Nanobody changes at the interface with a Fulvivirga 5-fold beta-flower protein

The starting design was a nanobody modelled against a 5-fold beta-flower protein from Fulvivirga, with all three CDR loops and part of its framework resting on the target. Every gain, loss or lack of effect described here is a computational estimate, and the structures too were computed rather than measured.

Target sequence: MIEVKNNSGQVLFKIENNTLTNNQGQELLFLDDGTVKNAGGRTLLTINGKDAISIMDDKPIISCVDGNIINLSGQVIGKVEGATTQEEMTFGAGGYILLA

Starting nanobody: QVQLQESGGGLVQPGGSLRLSCAASGRIGDNYLGSWFRQAPGKEREFVAVAAGPLGSTFYADSVQGRFTVSRDDAKNTVYLQMNSLKPEDTAVYYCAIILLDSTSEDYEYWGQGTQVTVSS

The predicted pose of the binder on its target:
């Protein structure tokens, strides 16, 4: 169980089986071989290591470093906990910035 | 079924401002991306801006960063694009797109018909 949290420690999203779910149980984002997709299969982000890359302009929009979600200004805005791979951490950060 | 109605395009002098609106009919909920793209004649359609998440996350193409502001008014089911300091290279047809994240139907993506923005002396 992977948890995506804000800086207050509230769990905003959970990740299980490469699927990101909000607190209402809605499955919103899906990780598929380095891409982040919506329920219709549209790619929204690609994952390049610590960075989530917007498909819209091929530029980073968020990063995850050691579980810390870091915006383009360098601020820590949340945390991904329980992930075992960088890809899972970066997926969680991507979900945070698209949905929070 | 969601339908998008764009407005606010027109002719403006360099340095001027325009505000585009994209009104959605039908249910769009809170879990969507409200975005703007543009296409100049002879060019590929390119990303301009997106308003993501109800907490106001926004992202912009480098060419418009600092000059354009995208926003959502969920009470009115409307996405806006405020365009300031307009340049001739901003001349294009601007398209609104709404991408639903929580729809269970195959219709996750909706596009407007476009509105022309012309920046010229």
């Amino acid at each position: 169980m992977i948890e995506v949290k804000n800086n207050s420690g509230q769990v905003l999203f959970k990740i299980e089986n490469n699927t990101l779910t909000n607190n209402q149980g809605q499955e919103l984002l899906f990780l598929d071989d380095g891409t982040v997709k919506n329920a219709g299969g549209r790619t929204l982000l690609t994952i390049n290591g610590k960075d989530a890359i917007s498909i819209m302009d091929d530029k980073p929009i968020i990063s995850c470093v050691d579980g810390n979600i870091i915006n383009l200004s360098g601020q820590v805005i949340g945390k991904v906990e329980g992930a075992t791979t960088q890809e899972e951490m970066t997926f969680g950060a991507g979900g945070y910035i698209l949905l929070a | 079924q969601v339908q998008l109605q764009e407005s606010g395009g027109g002719l403006v002098q360099p340095g001027g401002s325009l505000r585009l609106s994209c009104a959605a009919s039908g249910r769009i909920g809170d879990n969507y991306l409200g975005s703007w793209f543009r296409q100049a004649p002879g060019k590929e359609r390119e990303f301009v801006a997106v308003a993501a998440g109800p907490l106001g996350s926004t992202f912009y193409a480098d060419s418009v960063q600092g000059r354009f502001t995208v926003s959502r008014d969920d009470a009115k089911n409307t996405v806006y694009l405020q365009m300031n300091s307009l340049k001739p290279e901003d001349t294009a047809v601007y398209y609104c797109a709404i991408i639903l994240l929580d729809s269970t139907s195959e219709d996750y993506e909706y596009w407007g018909q476009g509105t022309q923005v012309t920046v010229s002396s």

Residues are numbered sequentially along each chain, without an antibody numbering scheme. CDR2 lay along the target's C-terminal end, where binder G53 and S57 hydrogen-bonded to the backbone of target L98 and I97, respectively, and binder A52, L55 and F59 added nonpolar packing. Binder F47 and V50 covered target M56, and framework D62 formed a salt bridge with target K59. In CDR1, N31 met target Q26 and L28. In CDR3, I99 and E109 engaged target R42, while Y108 lay against target G40. Each mutant was made from, and compared with, the best design so far, called the reference.

The first mutant combined S57N and F59L in CDR2, and predicted binding was reduced. In the reference, the serine bonded to the backbone of target I97 and the phenylalanine rested on target I61 and I97. The mutant could not be placed reliably on the target, so its contacts were unknown, and the loss could not be assigned to either change.

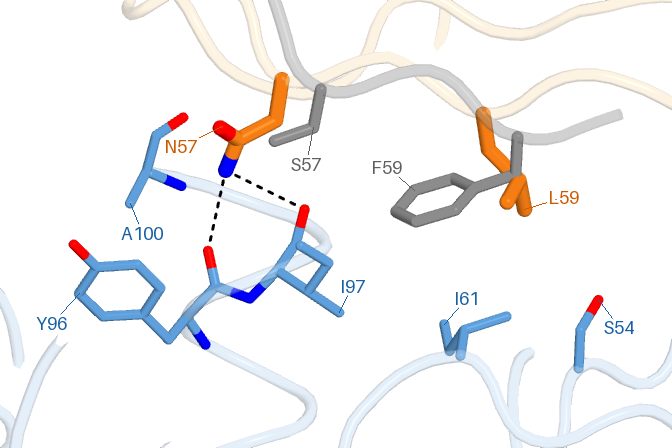
Binder changes S57N and F59L near target I61, Y96, I97 and A100, with old side chains in gray, new ones in orange and target residues in blue. Here and below, any dashes link polar atoms that lie close in one sampled model; the description keeps to bonds found in a majority of the models.

F59Y left predicted binding essentially unchanged. Tyrosine kept an aromatic ring against target I61 but lacked the phenylalanine's contact with I97. Its hydroxyl gained no hydrogen bond to the target, and the change was not kept.

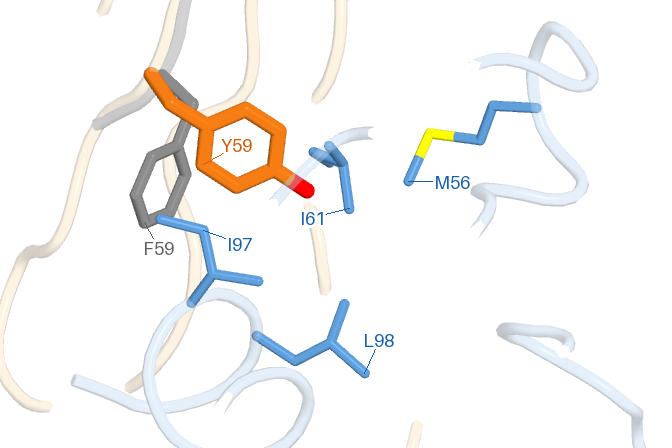
Binder F59Y near target M56, I61, I97 and L98, with the old binder laid onto the new pose.

With S57D in CDR2 and D102L in CDR3, predicted binding was reduced. Binder D102 had only grazed target Q26 and L28, whereas S57 had bonded to the backbone of target I97. A charged aspartate cannot donate a hydrogen bond as serine can, which may have mattered, but no dependable binding geometry emerged and neither change was tested alone.

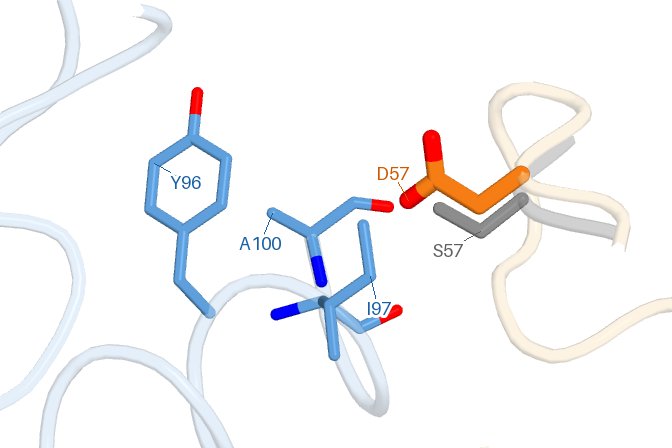
Binder S57D beside target Y96, I97 and A100.

Pairing N31R in CDR1 with L55I in CDR2 reduced predicted binding. The asparagine had hydrogen-bonded to target Q26 and leaned on L28, and the leucine had covered target A100. A long, charged arginine or a beta-branched isoleucine might have fitted poorly, though the mutant's placement was too uncertain to tell which.

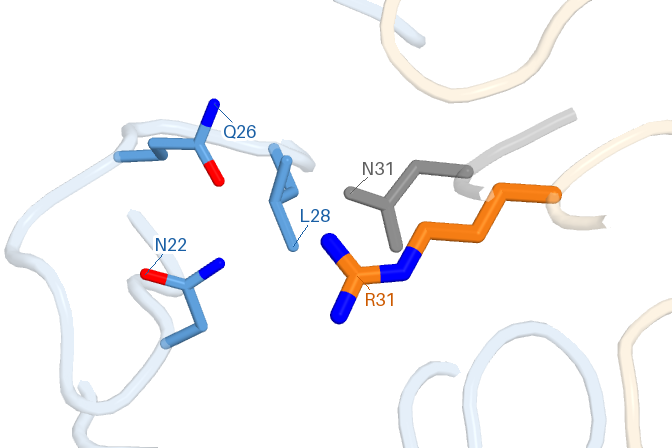
Binder N31R beside target N22, Q26 and L28.

After I99D in CDR3, predicted binding was about the same. The isoleucine had packed against target R42, and the aspartate formed a salt bridge with it instead. The new charge pair may only have repaid the lost packing and the cost of taking a carboxylate out of water. The reference kept its isoleucine.

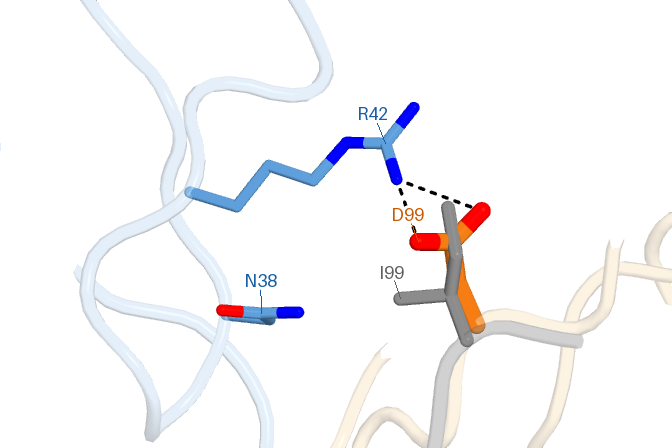
Binder I99D with target N38 and R42.

S57V made no appreciable difference to predicted binding. Valine gave up the hydrogen bond to the backbone of target I97 and instead lay against I97 and A100, while binder D102 gained contact with target L28. Nonpolar packing apparently made up for the polar bond, and the starting design remained the reference.

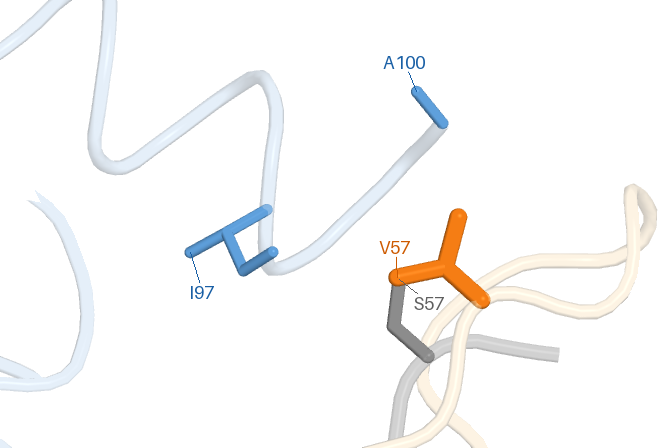
Binder S57V with target I97 and A100.

S103P in CDR3 improved predicted binding. The serine had scarcely reached target A39, whereas the proline ring sat against it, and neighbouring binder D102 settled onto target L28. That second contact had also appeared with S57V without a net gain, so the likelier causes were the packing on A39 and proline's stiffening of the loop. This mutant became the reference.

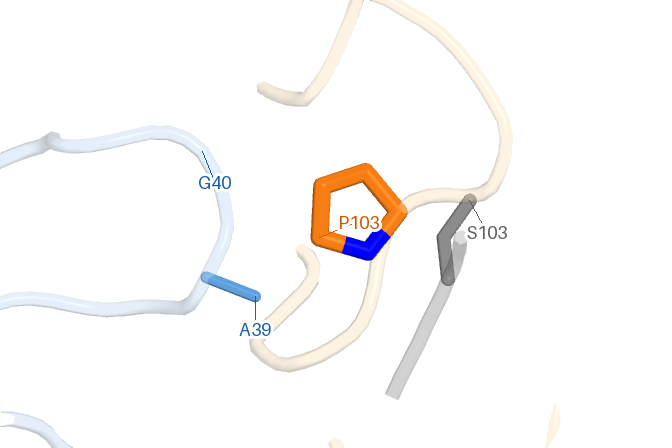
Binder S103P beside target A39 and G40.

S35R, at the end of CDR1, greatly reduced predicted binding. The small serine had lain just within reach of target M56, and with arginine there was no trustworthy model of the complex. Since binder F47 and V50 already surrounded that methionine, there was probably little room for a long, charged side chain.

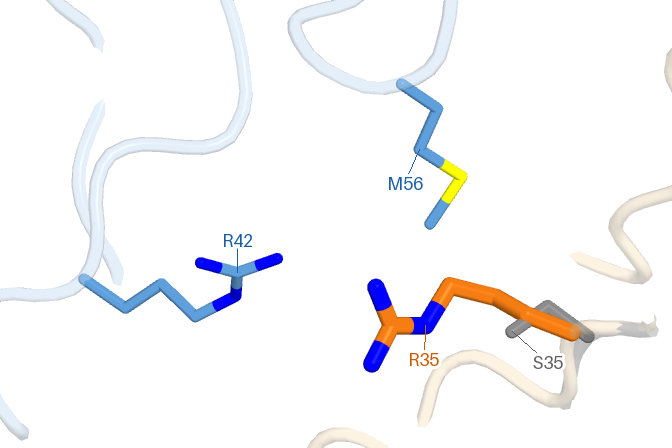
Binder S35R near target R42 and M56, with the mutant laid onto the earlier design's pose.

When CDR3 carried E109T, predicted binding was sharply reduced. The glutamate had both packed against target R42 and formed a salt bridge with it. Threonine is shorter and uncharged, so it cannot make that charge pair. The mutant's position on the target was unresolved, but the result suggested that the pairing was an important anchor.

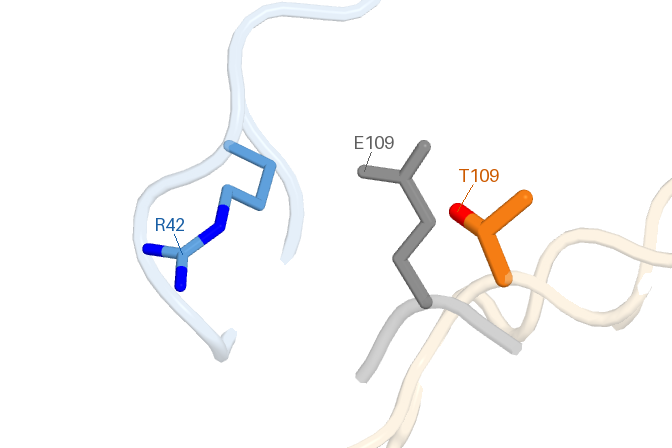
Binder E109T with target R42.

G53D in CDR2 caused a large reduction in predicted binding. The glycine had made a backbone-to-backbone hydrogen bond with target L98, and the mutant had no clear docking arrangement. Such a close approach of two main chains may leave no space for a side chain, or may need a backbone shape that glycine adopts most easily.

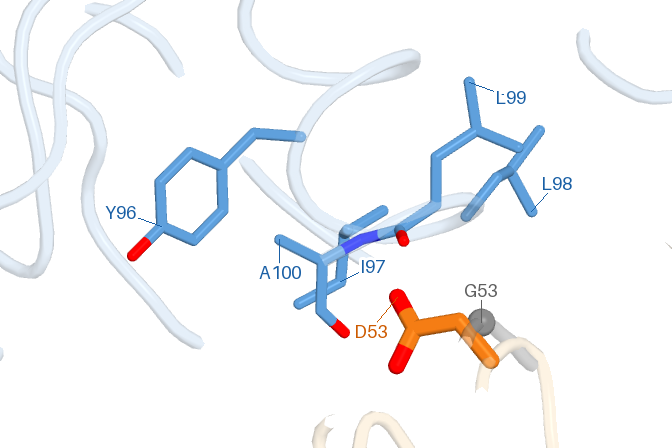
Binder G53D near target Y96 through A100, with the mutant laid onto the earlier design's pose.

With G53N at the same position, predicted binding was again greatly reduced. The complex was too uncertain to show whether the bond to target L98 survived. Asparagine is about the size of aspartate but neutral, so charge alone could not explain both results, and crowding or backbone shape seemed more likely.

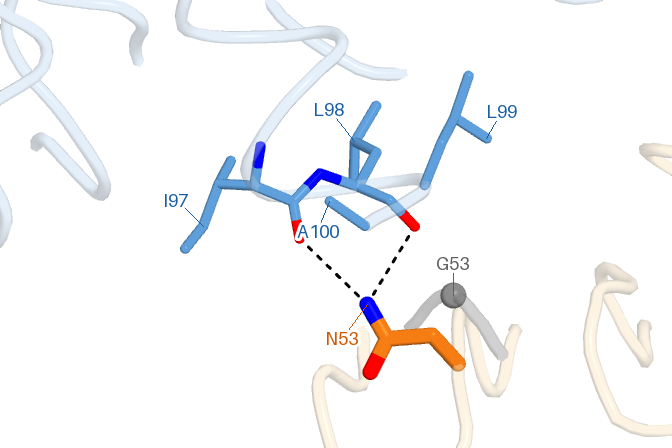
Binder G53N near target I97, L98, L99 and A100.

L55G, further along CDR2, improved predicted binding. The leucine's packing against target A100 gave way to a main-chain hydrogen bond with the same residue. Binder F59 also reached target L72, although binder S57 lost its bond to the backbone of target I97. Glycine presumably let the loop settle differently around the end of the target chain. The change joined S103P in the reference.

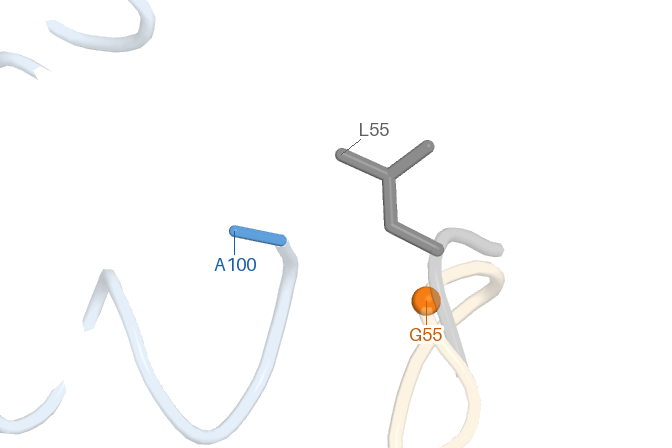
Binder L55G beside target A100.

The next mutant carried S57N and D102T, and predicted binding was improved. Binder S57 by then only packed against target I97; asparagine kept that contact and restored the hydrogen bond to its backbone, perhaps through longer reach. Threonine rested on target Q26 and L28, which the aspartate had merely brushed. Both changes were carried forward, and neither could be credited alone. S57N had earlier been part of a less favorable mutant, but with a different partner change and before L55G and S103P.

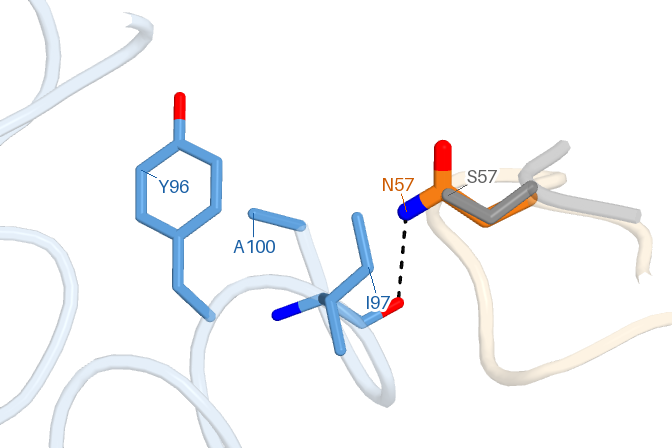
Binder S57N with target Y96, I97 and A100.

For S35A, predicted binding was effectively unchanged. Alanine turned the serine's marginal touch on target M56 into a packing contact, as suits a nonpolar group beside methionine. The added contact seemed too small to matter, and serine stayed in the reference.

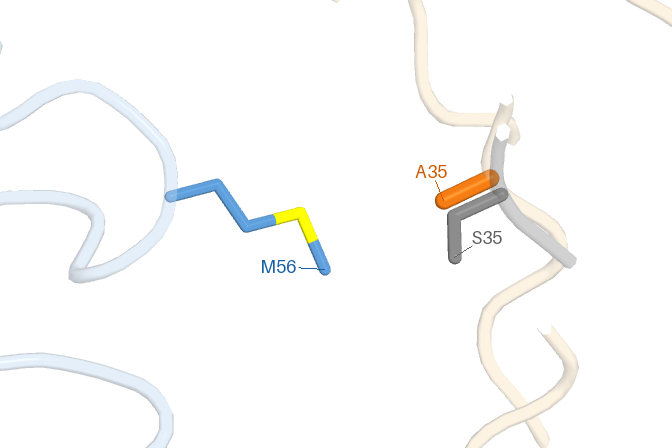
Binder S35A beside target M56.

S35M together with F59L strongly reduced predicted binding. The new methionine packed against target M56, but binder F47 lost contact with target D57, and the leucine held target I61 without reaching I97 as phenylalanine had. Bulk at binder position 35 could have been responsible, in line with S35R. So could the loss of the aromatic ring, since both mutants containing F59L fared worse. The two effects could not be separated.

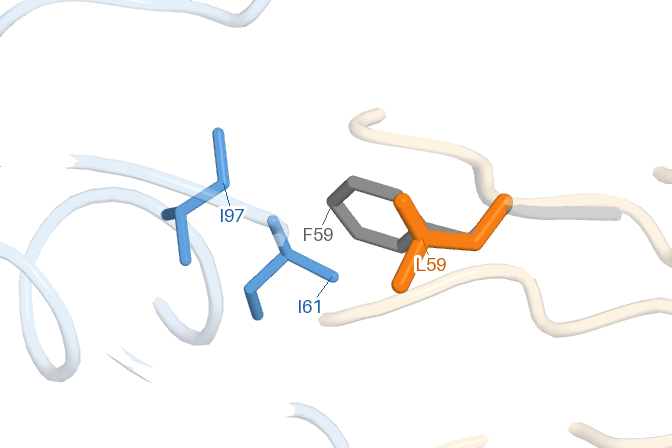
Binder F59L with target I61 and I97.

L101E in CDR3 reduced predicted binding. The leucine had lain against target L99, and the glutamate touched both L98 and L99. Elsewhere, binder N31 lost its packing on target L28, and binder Y108 exchanged contact with target A39 for R42. Placing a carboxylate among leucines probably cost more than the added contact returned.

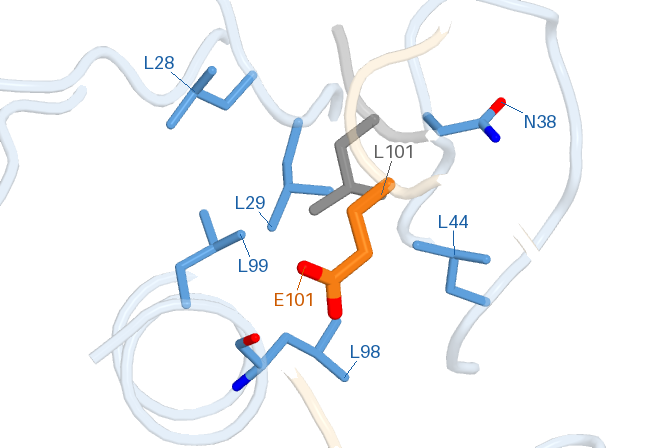
Binder L101E among target L28, L29, L44, L98 and L99.

With A52H in CDR2, predicted binding was improved. Histidine preserved the alanine's packing on target L98 and added a hydrogen bond to the backbone of I97. Binder L33 also came against target L98, while binder T102 lost contact with target L28. The ring likely suited this spot by offering both a flat packing surface and a polar nitrogen. The change was taken into the reference.

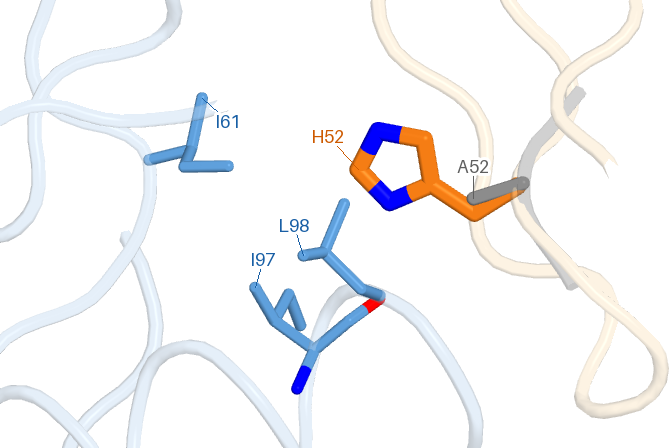
Binder A52H with target I61, I97 and L98.

G53D was then made in this reference, and predicted binding was greatly reduced. Glycine had still been bonded to the main chain of target L98, and once more the aspartate mutant could not be positioned with any certainty. The changes at binder positions 52, 55 and 57 had apparently not eased the need for glycine.

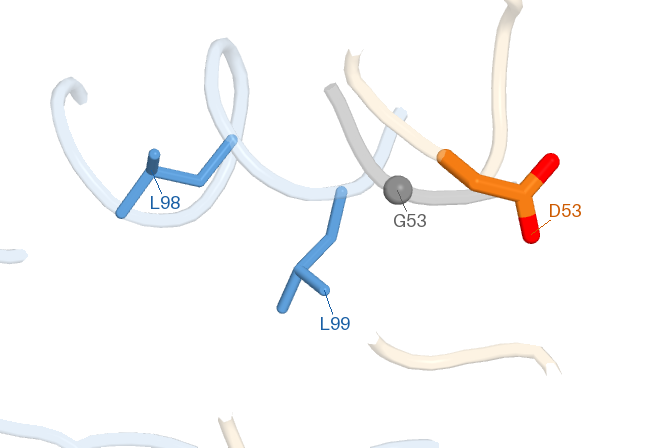
Binder G53D near target L98 and L99, with the mutant laid onto the earlier design's pose.

The best design overall carried A52H, L55G, S57N, D102T and S103P. Its predicted binding was greatly improved over the start, and its interface was modelled with confidence.

Final nanobody: QVQLQESGGGLVQPGGSLRLSCAASGRIGDNYLGSWFRQAPGKEREFVAVAHGPGGNTFYADSVQGRFTVSRDDAKNTVYLQMNSLKPEDTAVYYCAIILLTPTSEDYEYWGQGTQVTVSS

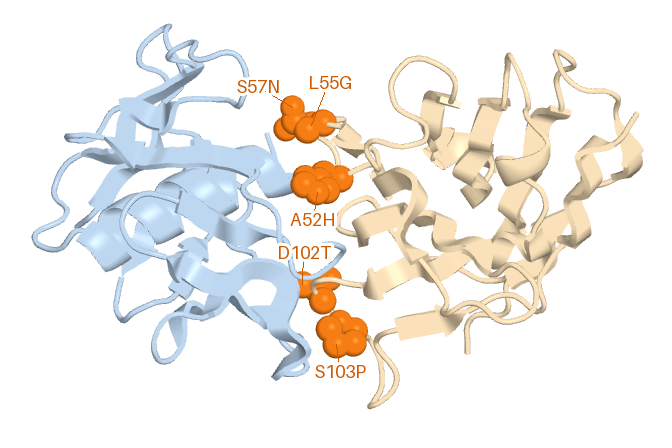
The whole final complex, with the target in pale blue, the binder in pale orange and the side chains that differ from the start as orange spheres.

The predictions favored a binder whose CDR2 hydrogen-bonded to the backbone of the target's last residues, I97 to A100. That meant glycine at binder positions 53 and 55, whose main chains bonded to target L98 and L99 in the final model, the G55 bond having shifted from A100. It also meant side chains able to donate hydrogen bonds, with binder H52 reaching target I97 and binder N57 reaching I97 and A100, although valine was tolerated at 57 in the starting design. An aromatic residue at binder position 59 appeared to suit the nonpolar patch of target I61, L72 and I97.

Elsewhere, the predictions favored glutamate at binder position 109 against target R42, proline at 103 against target A39, and a nonpolar side chain at 101 against target L29 and L99. Threonine at 102 was favored only as part of a pair with N57. Binder F37, F47 and V50 enclosed target M56, with a small residue preferred nearby at position 35. Binder N31 and D62 retained their polar links to target Q26 and K59, though neither was tested alone. The changes to avoid, by these predictions, were adding a side chain at binder position 53, removing the acid at 109, placing an acid at 101 and, probably, putting bulk at 35 or giving up the ring at 59.